# A nanobody against a bacterial putative peptidase S24

Target, a putative peptidase S24 (possibly one domain of it): MRLILIDGDSMEPTLRSGDQVIVNVARRSPSPPGIFIVFDGLGLVAKQIEVIANSEPPRVHIISTNRRNPTYERTLDEINIIGHVIWYGRRL

Starting nanobody: EVQLLESGGGLVQAGDSLRLSCAASGRTFSIYTIGWFRQAPGKEREFVAAIMWRSGRTYYADSVKGRFTISRDNAKNTVYLQMNSLKPEDTAIYYCAADLKGPGIVFLFAEDYDYWGQGTQVTVSS

The predicted pose of the binder on its target:
């Protein structure tokens, strides 16, 4: 398990800047869909990941829950999933 | 590569202030986060504060909120930790660290940071 903070607004309203998240580093599969800490080719980010059915080579959607941020695609071998976000906490 | 050099540590009395500096050099445009950690004798390095290199957003451990301020000099590749109202329990070696991989996250564990300074001692006497 790993504890990190979220920085920025790309996962609003689901995650907000300063939220603490717990990451299960034993789960690195993008199926079922969920929020992950992932290396997307450029850096480590928190994103929602969904596998694109019937894709060859296997591809995923990399999704920001903030609608101002575009969804993009990567092949599965272009990314490295660090772990699955399983909990968040927010100080008021 | 990134090199980090801390300075500003010393011996002070409880209630005093100190300002630590972390001078960054090398591939500084690759830095996402500068964090301060501290290590008291017999303890693990613990998170103190972080600043996002580009946005300037700051984050603090609960134990230092309201007393410590992290800041960055935009004209220099230098991060500061202003430590006010120091307590004996703040006694530690203070390290700055750089993360070059997480543009939207702040690592709270020391082992996730890529580059480290050699540390500066802060001792707070009663």
């Amino acid at each position: 398990m790993r504890l990190i903070l979220i920085d920025g607004d790309s996962m609003e309203p689901t995650l907000r800047s300063g939220d603490q998240v717990i990451v299960n580093v034993a789960r690195r599969s993008p199926s079922p869909p969920g929020i992950f800490i992932v290396f997307d080719g450029l850096g480590l980010v928190a994103k929602q990941i969904e596998v694109i059915a019937n894709s060859e080579p296997p591809r995923v959607h990399i999704i920001s829950t903030n609608r101002r941020n575009p969804t993009y695609e990567r092949t599965l071998d272009e990314i490295n999933i660090i772990g699955h976000v399983i909990w968040y906490g927010r100080r008021l | 590569e990134v090199q980090l050099l801390e300075s500003g540590g010393g011996l002070v009395q409880a209630g005093d202030s100190l300002r630590l500096s972390c001078a960054a050099s090398g591939r500084t445009f690759s830095i996402y986060t500068i964090g301060w950690f501290r290590q008291a004798p017999g303890k693990e390095r613990e998170f103190v504060a972080a600043i996002m290199w580009r946005s300037g957003r700051t984050y603090y451990a609960d134990s230092v909120k309201g007393r410590f301020t992290i800041s960055r000099d935009n004209a220099k590749n230098t991060v500061y930790l202003q430590m006010n109202s120091l307590k004996p329990e703040d006694t530690a070696i203070y390290y700055c660290a750089a993360d070059l991989k997480g543009p939207g996250i702040v690592f709270l564990f020391a082992e996730d940071y890529d580059y480290w300074g050699q540390g500066t001692q802060v001792t707070v006497s009663s």

## The site

The nanobody's CDR3 lay along the target's Arg2 to Asp7 and reached its Gly43 and Leu44, combining backbone hydrogen bonds with hydrophobic packing. CDR2 gathered around target Asp7, and framework Asp62 formed a salt bridge with target Arg91. Numbering is sequential along each chain, not by an antibody scheme.

Nothing was measured in the laboratory: all structures and effects on binding were computed. Each mutant was made from the best design so far and compared with it.

## The loops around target Asp7

The first mutant combined Arg57→Tyr in CDR2 with Gly104→Val in CDR3. Both original residues met target Asp7, the arginine through a salt bridge and the glycine backbone to backbone. The mutant's predicted hold was far looser, with no reliable pose. Lost charge pairing or crowding at 104 could have been responsible.

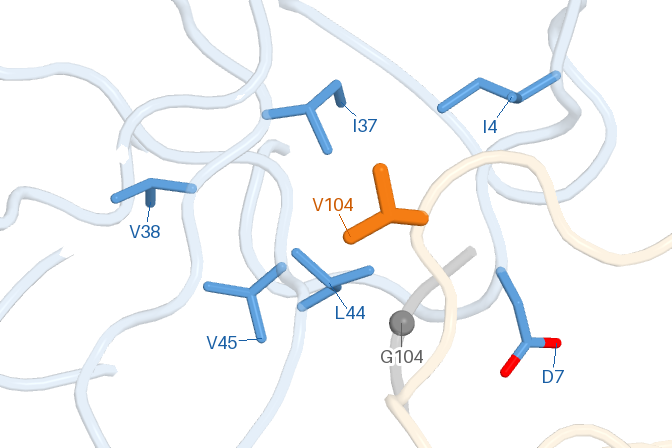
Gly104→Val overlaid on the earlier pose near target Ile4, Asp7 and Leu44, with the old side chain gray, the new one orange and target residues blue. These views use one predicted model apiece and draw its polar contacts as dashes; only those that persist from model to model count as bonds in the text.

Tyr59→Arg replaced a CDR2 ring that lay against target Leu5, Asp7 and Gly18 and hydrogen-bonded to Asp7 and Ser17. It was predicted to weaken the interaction greatly. No dependable pose emerged; a flexible, charged chain probably could not reproduce that combination of flat packing and hydrogen bonding.

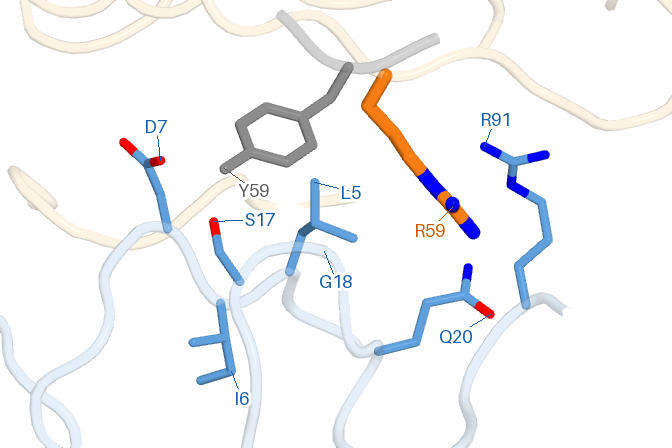
Tyr59→Arg near target Leu5, Asp7, Ser17 and Gly18.

Gly104→Lys came with Leu108→Ile, which altered a side chain resting on target Leu3, Ile4 and Leu5. This mutant was expected to bind far less avidly, and its placement was uncertain. A side chain at 104 may have disturbed the glycine's backbone bond to target Asp7, though isoleucine could also have contributed.

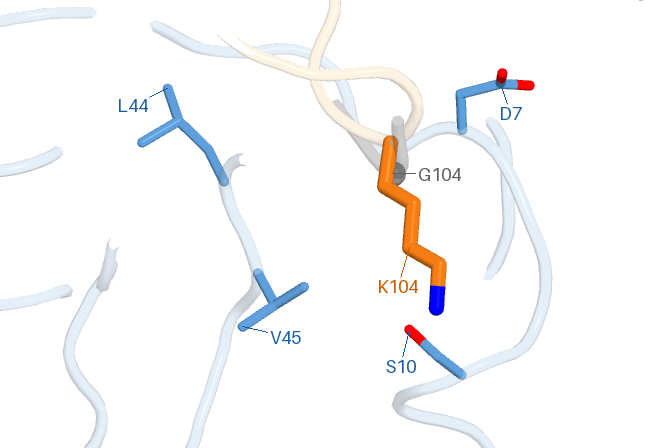
Gly104→Lys near target Asp7, Ser10, Leu44 and Val45.

Tyr59→Pro and Gly104→Ile together changed two hydrogen-bonding partners of target Asp7. The modelled grip was much looser, without a credible pose. Proline lacks tyrosine's reach and hydroxyl, while isoleucine restricts a backbone that glycine leaves free; either might have sufficed.

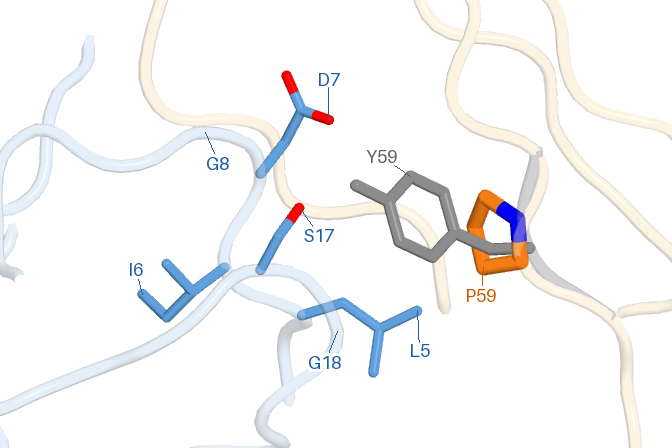
Tyr59→Pro overlaid on the earlier pose near target Leu5, Asp7, Ser17 and Gly18.

## The faces at target Asp7, Ile4 and Leu44

Tyr32→Phe changed a CDR1 residue that only grazed target Leu42, while Met52→Lys changed a CDR2 residue lying against target Asp7. The pair greatly strengthened the predicted interaction and was carried forward.

Both new side chains kept the old contacts, and binder Gly104 gained a backbone hydrogen bond to target Leu44. The binder lost Tyr59's bond to target Ser17, Ile105's contact with Ile37 and Phe109's with Arg2. A positive charge beside Asp7 plausibly helped, although no salt bridge from Lys52 appeared yet and neither mutation was tested alone.

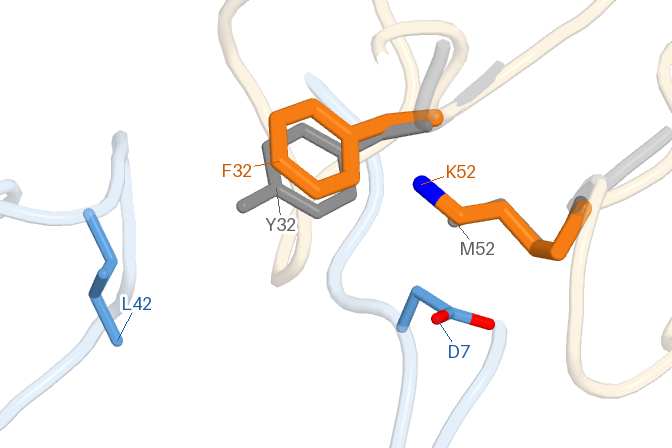
Met52→Lys and Tyr32→Phe with target Asp7 and Leu42.

Phe107→Tyr added a hydroxyl to a CDR3 ring touching target Ile4. The mutant was predicted to bind far less avidly. The ring still met Ile4, so the contacts did not explain the drop; a polar group may have been costly in these hydrophobic surroundings.

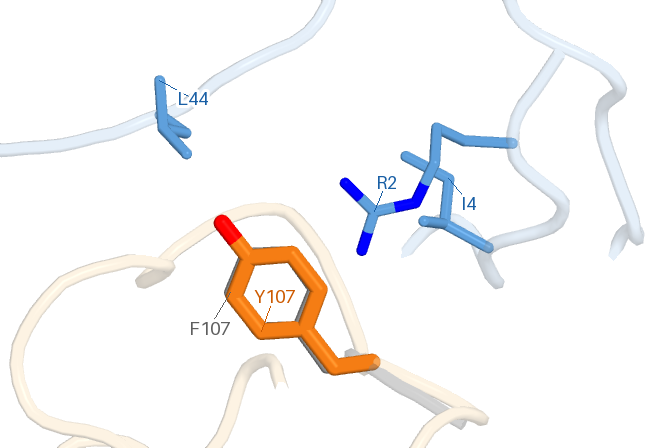
Phe107→Tyr near target Arg2, Ile4 and Leu44.

Pro103→Lys replaced a CDR3 proline that sat against target Gly43 and Leu44. The computed hold was firmer, and this mutant became the best design so far.

Lys103 packed against target Asp40, Gly43 and Val45, formed a salt bridge with Asp40 and made a backbone hydrogen bond to Leu44. Binder Phe32 settled onto target Leu42 and Gly43, and Tyr59 regained its bond to Ser17. The gain could have come from the charge or from the backbone NH that proline lacks.

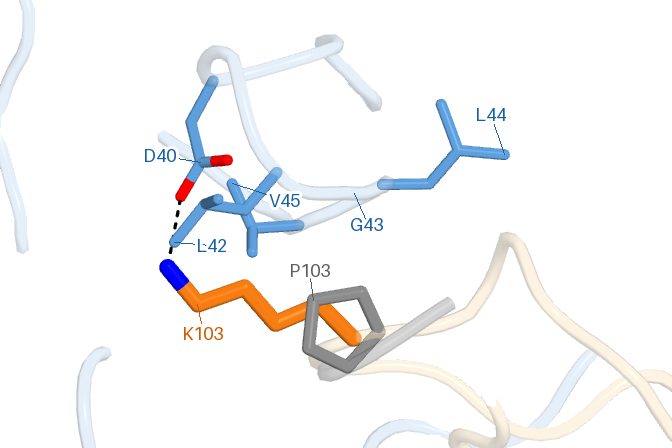
Pro103→Lys near target Asp40, Gly43, Leu44 and Val45.

## Along the target strand from Leu3 to Leu5

Leu100→Ile altered a binder residue with no lasting target contact, and Leu108→Val shortened one covering target Leu3, Ile4 and Leu5. Together they left the predicted interaction essentially unchanged and were not kept. Ile100 made no steady contact either, and Val108 touched only Leu5, suggesting that some of leucine's packing was dispensable.

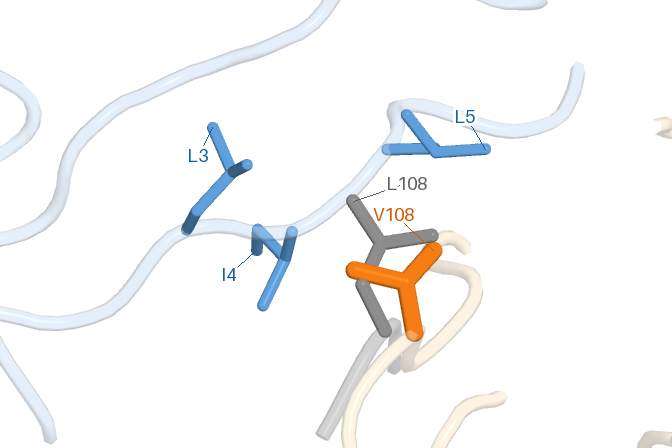
Leu108→Val beside target Leu3, Ile4 and Leu5.

Tyr59→Met exchanged the ring contacting target Leu5, Asp7, Ser17 and Gly18 for a flexible hydrophobic chain. The mutant was expected to bind much less avidly and found no trustworthy pose. Hydrophobicity alone apparently could not replace the ring and its hydroxyl.

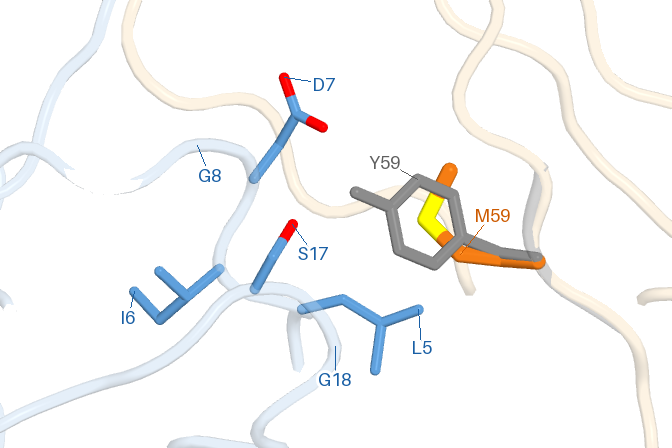
Tyr59→Met overlaid on the earlier pose near target Leu5, Asp7, Ser17 and Gly18.

Leu108→Val was then made alone, again trimming the side chain over target Leu3, Ile4 and Leu5. The predicted hold was neither firmer nor looser, so leucine stayed. Valine reached Leu3 and Leu5 this time, and a smaller aliphatic group seemed sufficient.

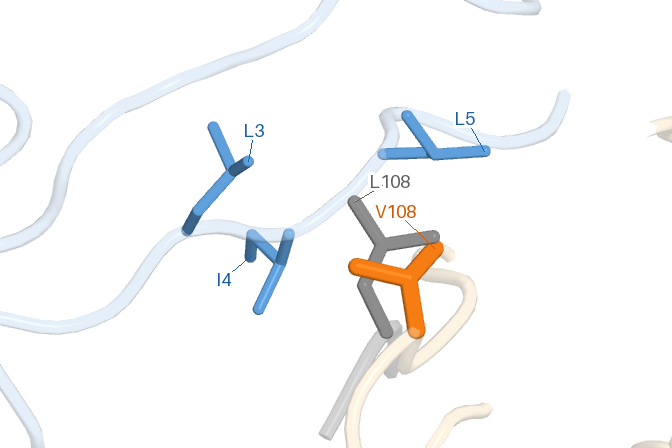
Leu108→Val with target Leu3, Ile4 and Leu5.

## CDR1 and CDR3 at the target's Asp40 to Val45

Phe32→Gly removed the ring on target Leu42 and Gly43, while Gly104→Met changed the residue whose backbone bonded to target Asp7 and Leu44. The pair sharply weakened the modelled interaction, leaving no convincing pose. Lost packing and added crowding were both plausible. Every mutant replacing Gly104 had fared badly, but each carried a second mutation.

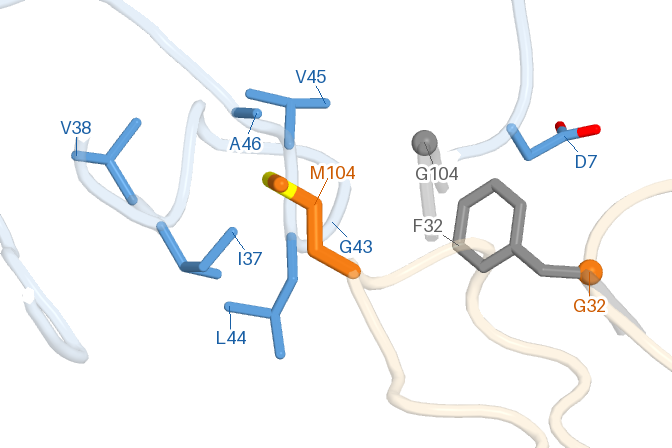
Gly104→Met and Phe32→Gly overlaid on the earlier pose near target Asp7, Gly43 and Leu44.

Lys103→Leu removed the charge paired with target Asp40 from a residue that also met Gly43, Leu44 and Val45. The mutant was predicted to bind about as well, and lysine was retained.

Leu103 packed against target Leu42, Gly43 and Val45 and kept the backbone bond to Leu44. Binder Ile105 regained target Ile37, while Phe32 lost its packing. The salt bridge thus looked optional, and the backbone bond shared by lysine and leucine seemed the likelier advantage over proline.

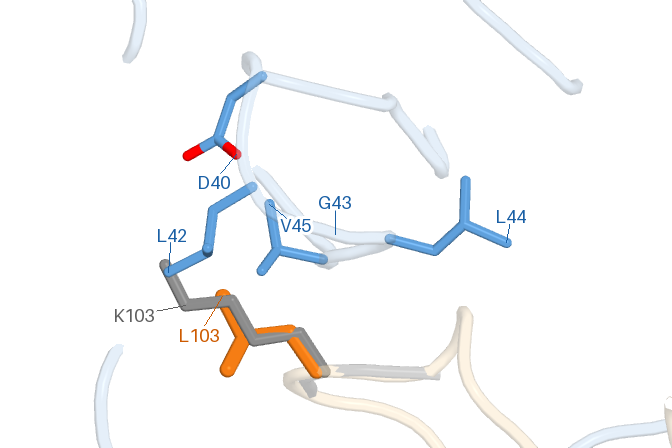
Lys103→Leu near target Asp40, Leu42, Gly43, Leu44 and Val45.

Phe32→Tyr restored a hydroxyl to the ring on target Leu42 and Gly43. It came with Val106→Ile, at a residue that packed against and backbone-bonded to target Leu5. The computed grip was much the same, and neither was adopted.

Tyr32 touched Leu42 and hydrogen-bonded to its backbone, while Ile106 preserved both of valine's interactions. This tolerance of tyrosine hinted, without proof, that Lys52 had supplied most of the earlier pair's gain.

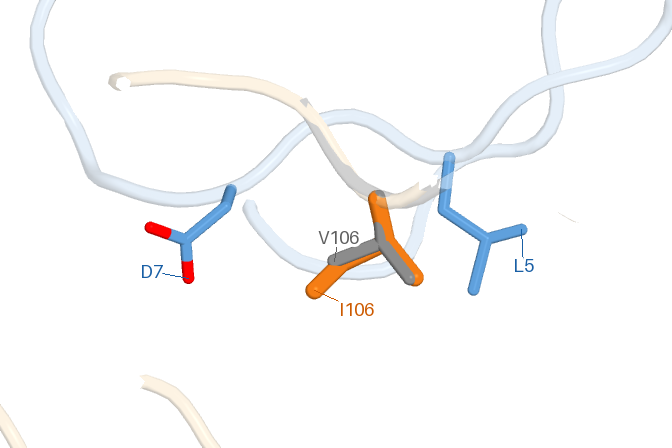
Val106→Ile near target Leu5 and Asp7.

## From target Gly18 back to Arg2

Tyr59→Arg was repeated with Phe32, Lys52 and Lys103 now present, again removing the ring's contacts with target Leu5, Asp7, Ser17 and Gly18. It severely weakened the predicted interaction, and the pose was unresolved. The gains elsewhere apparently could not compensate for this tyrosine.

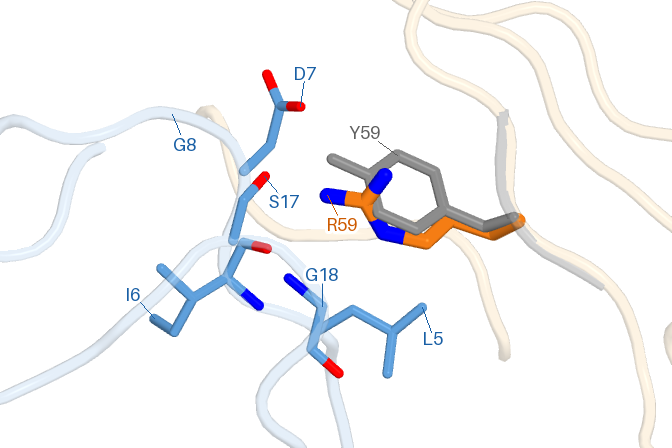
Tyr59→Arg overlaid on the earlier pose near target Leu5, Asp7, Ser17 and Gly18.

Phe32→Ala shrank the side chain on target Leu42 and Gly43, and Leu108→Tyr enlarged the one on target Leu3, Ile4 and Leu5. The mutant was expected to bind far less avidly and could not be placed reliably. Tyrosine may have been too bulky where leucine and valine fitted, or the ring at 32 may have been missed.

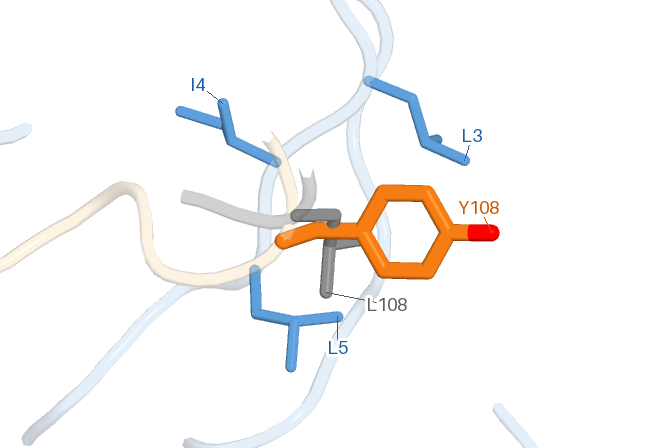
Leu108→Tyr overlaid on the earlier pose beside target Leu3, Ile4 and Leu5.

Phe109→Pro and Asp112→Pro replaced a ring against target Arg2 and Leu3 and a carboxylate paired with Arg2. The predicted hold was far looser, with no settled pose. Besides removing those side chains, two prolines may have distorted CDR3.

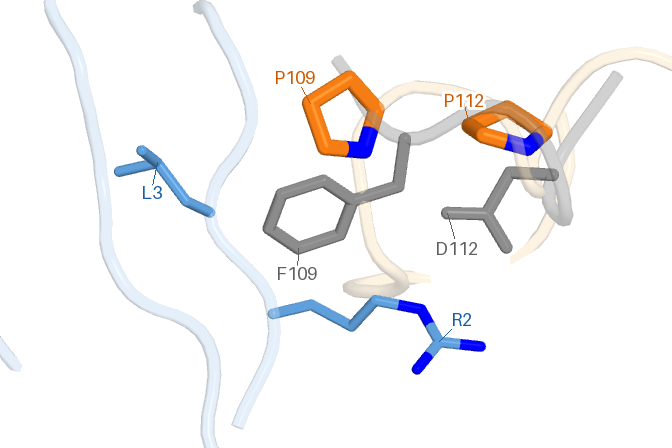
Asp112→Pro and Phe109→Pro overlaid on the earlier pose near target Arg2 and Leu3.

## What the target wants

The best design overall carried Tyr32→Phe, Met52→Lys and Pro103→Lys and was predicted to bind far better than the start. In its confidently modelled interface, Lys52 joined Arg57 in forming a salt bridge with target Asp7.

Final sequence: EVQLLESGGGLVQAGDSLRLSCAASGRTFSIFTIGWFRQAPGKEREFVAAIKWRSGRTYYADSVKGRFTISRDNAKNTVYLQMNSLKPEDTAIYYCAADLKGKGIVFLFAEDYDYWGQGTQVTVSS

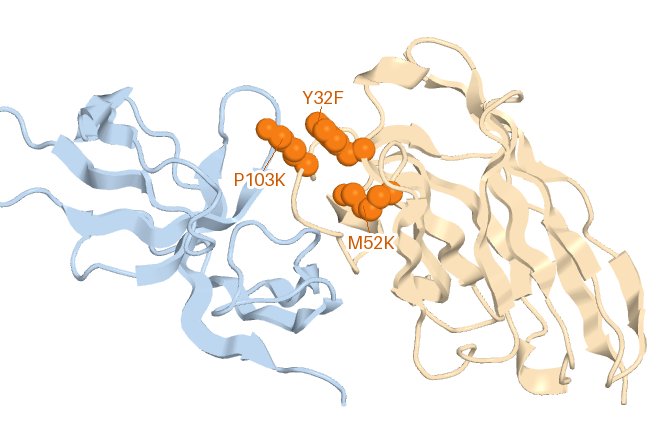
The final complex, with the target pale blue, the binder pale orange and side chains differing from the start as orange spheres.

The predictions favored a CDR3 whose backbone bonded to the target's: binder 101, 103 and 104 to Leu44, 104 to Asp7, and 106 to Leu5. Lysine or leucine served at 103, and glycine remained the safest choice at 104. The target's hydrophobic strand suited binder Ile105, valine or isoleucine at 106, Phe107, leucine or valine at 108, and Phe109.

Around target Asp7, the favored binder kept Tyr59 and positive charges at 52 and 57. Its Asp62 and Asp112 met target Arg91 and Arg2, though neither was tested alone, and either phenylalanine or tyrosine at 32 sat by target Leu42.

The clearest things to avoid were replacing Tyr59 and adding a hydroxyl at 107. With less certainty, because they came in pairs, the predictions also disfavored side chains at 104, tyrosine at 57 or 108, tiny residues at 32, and prolines at 109 and 112.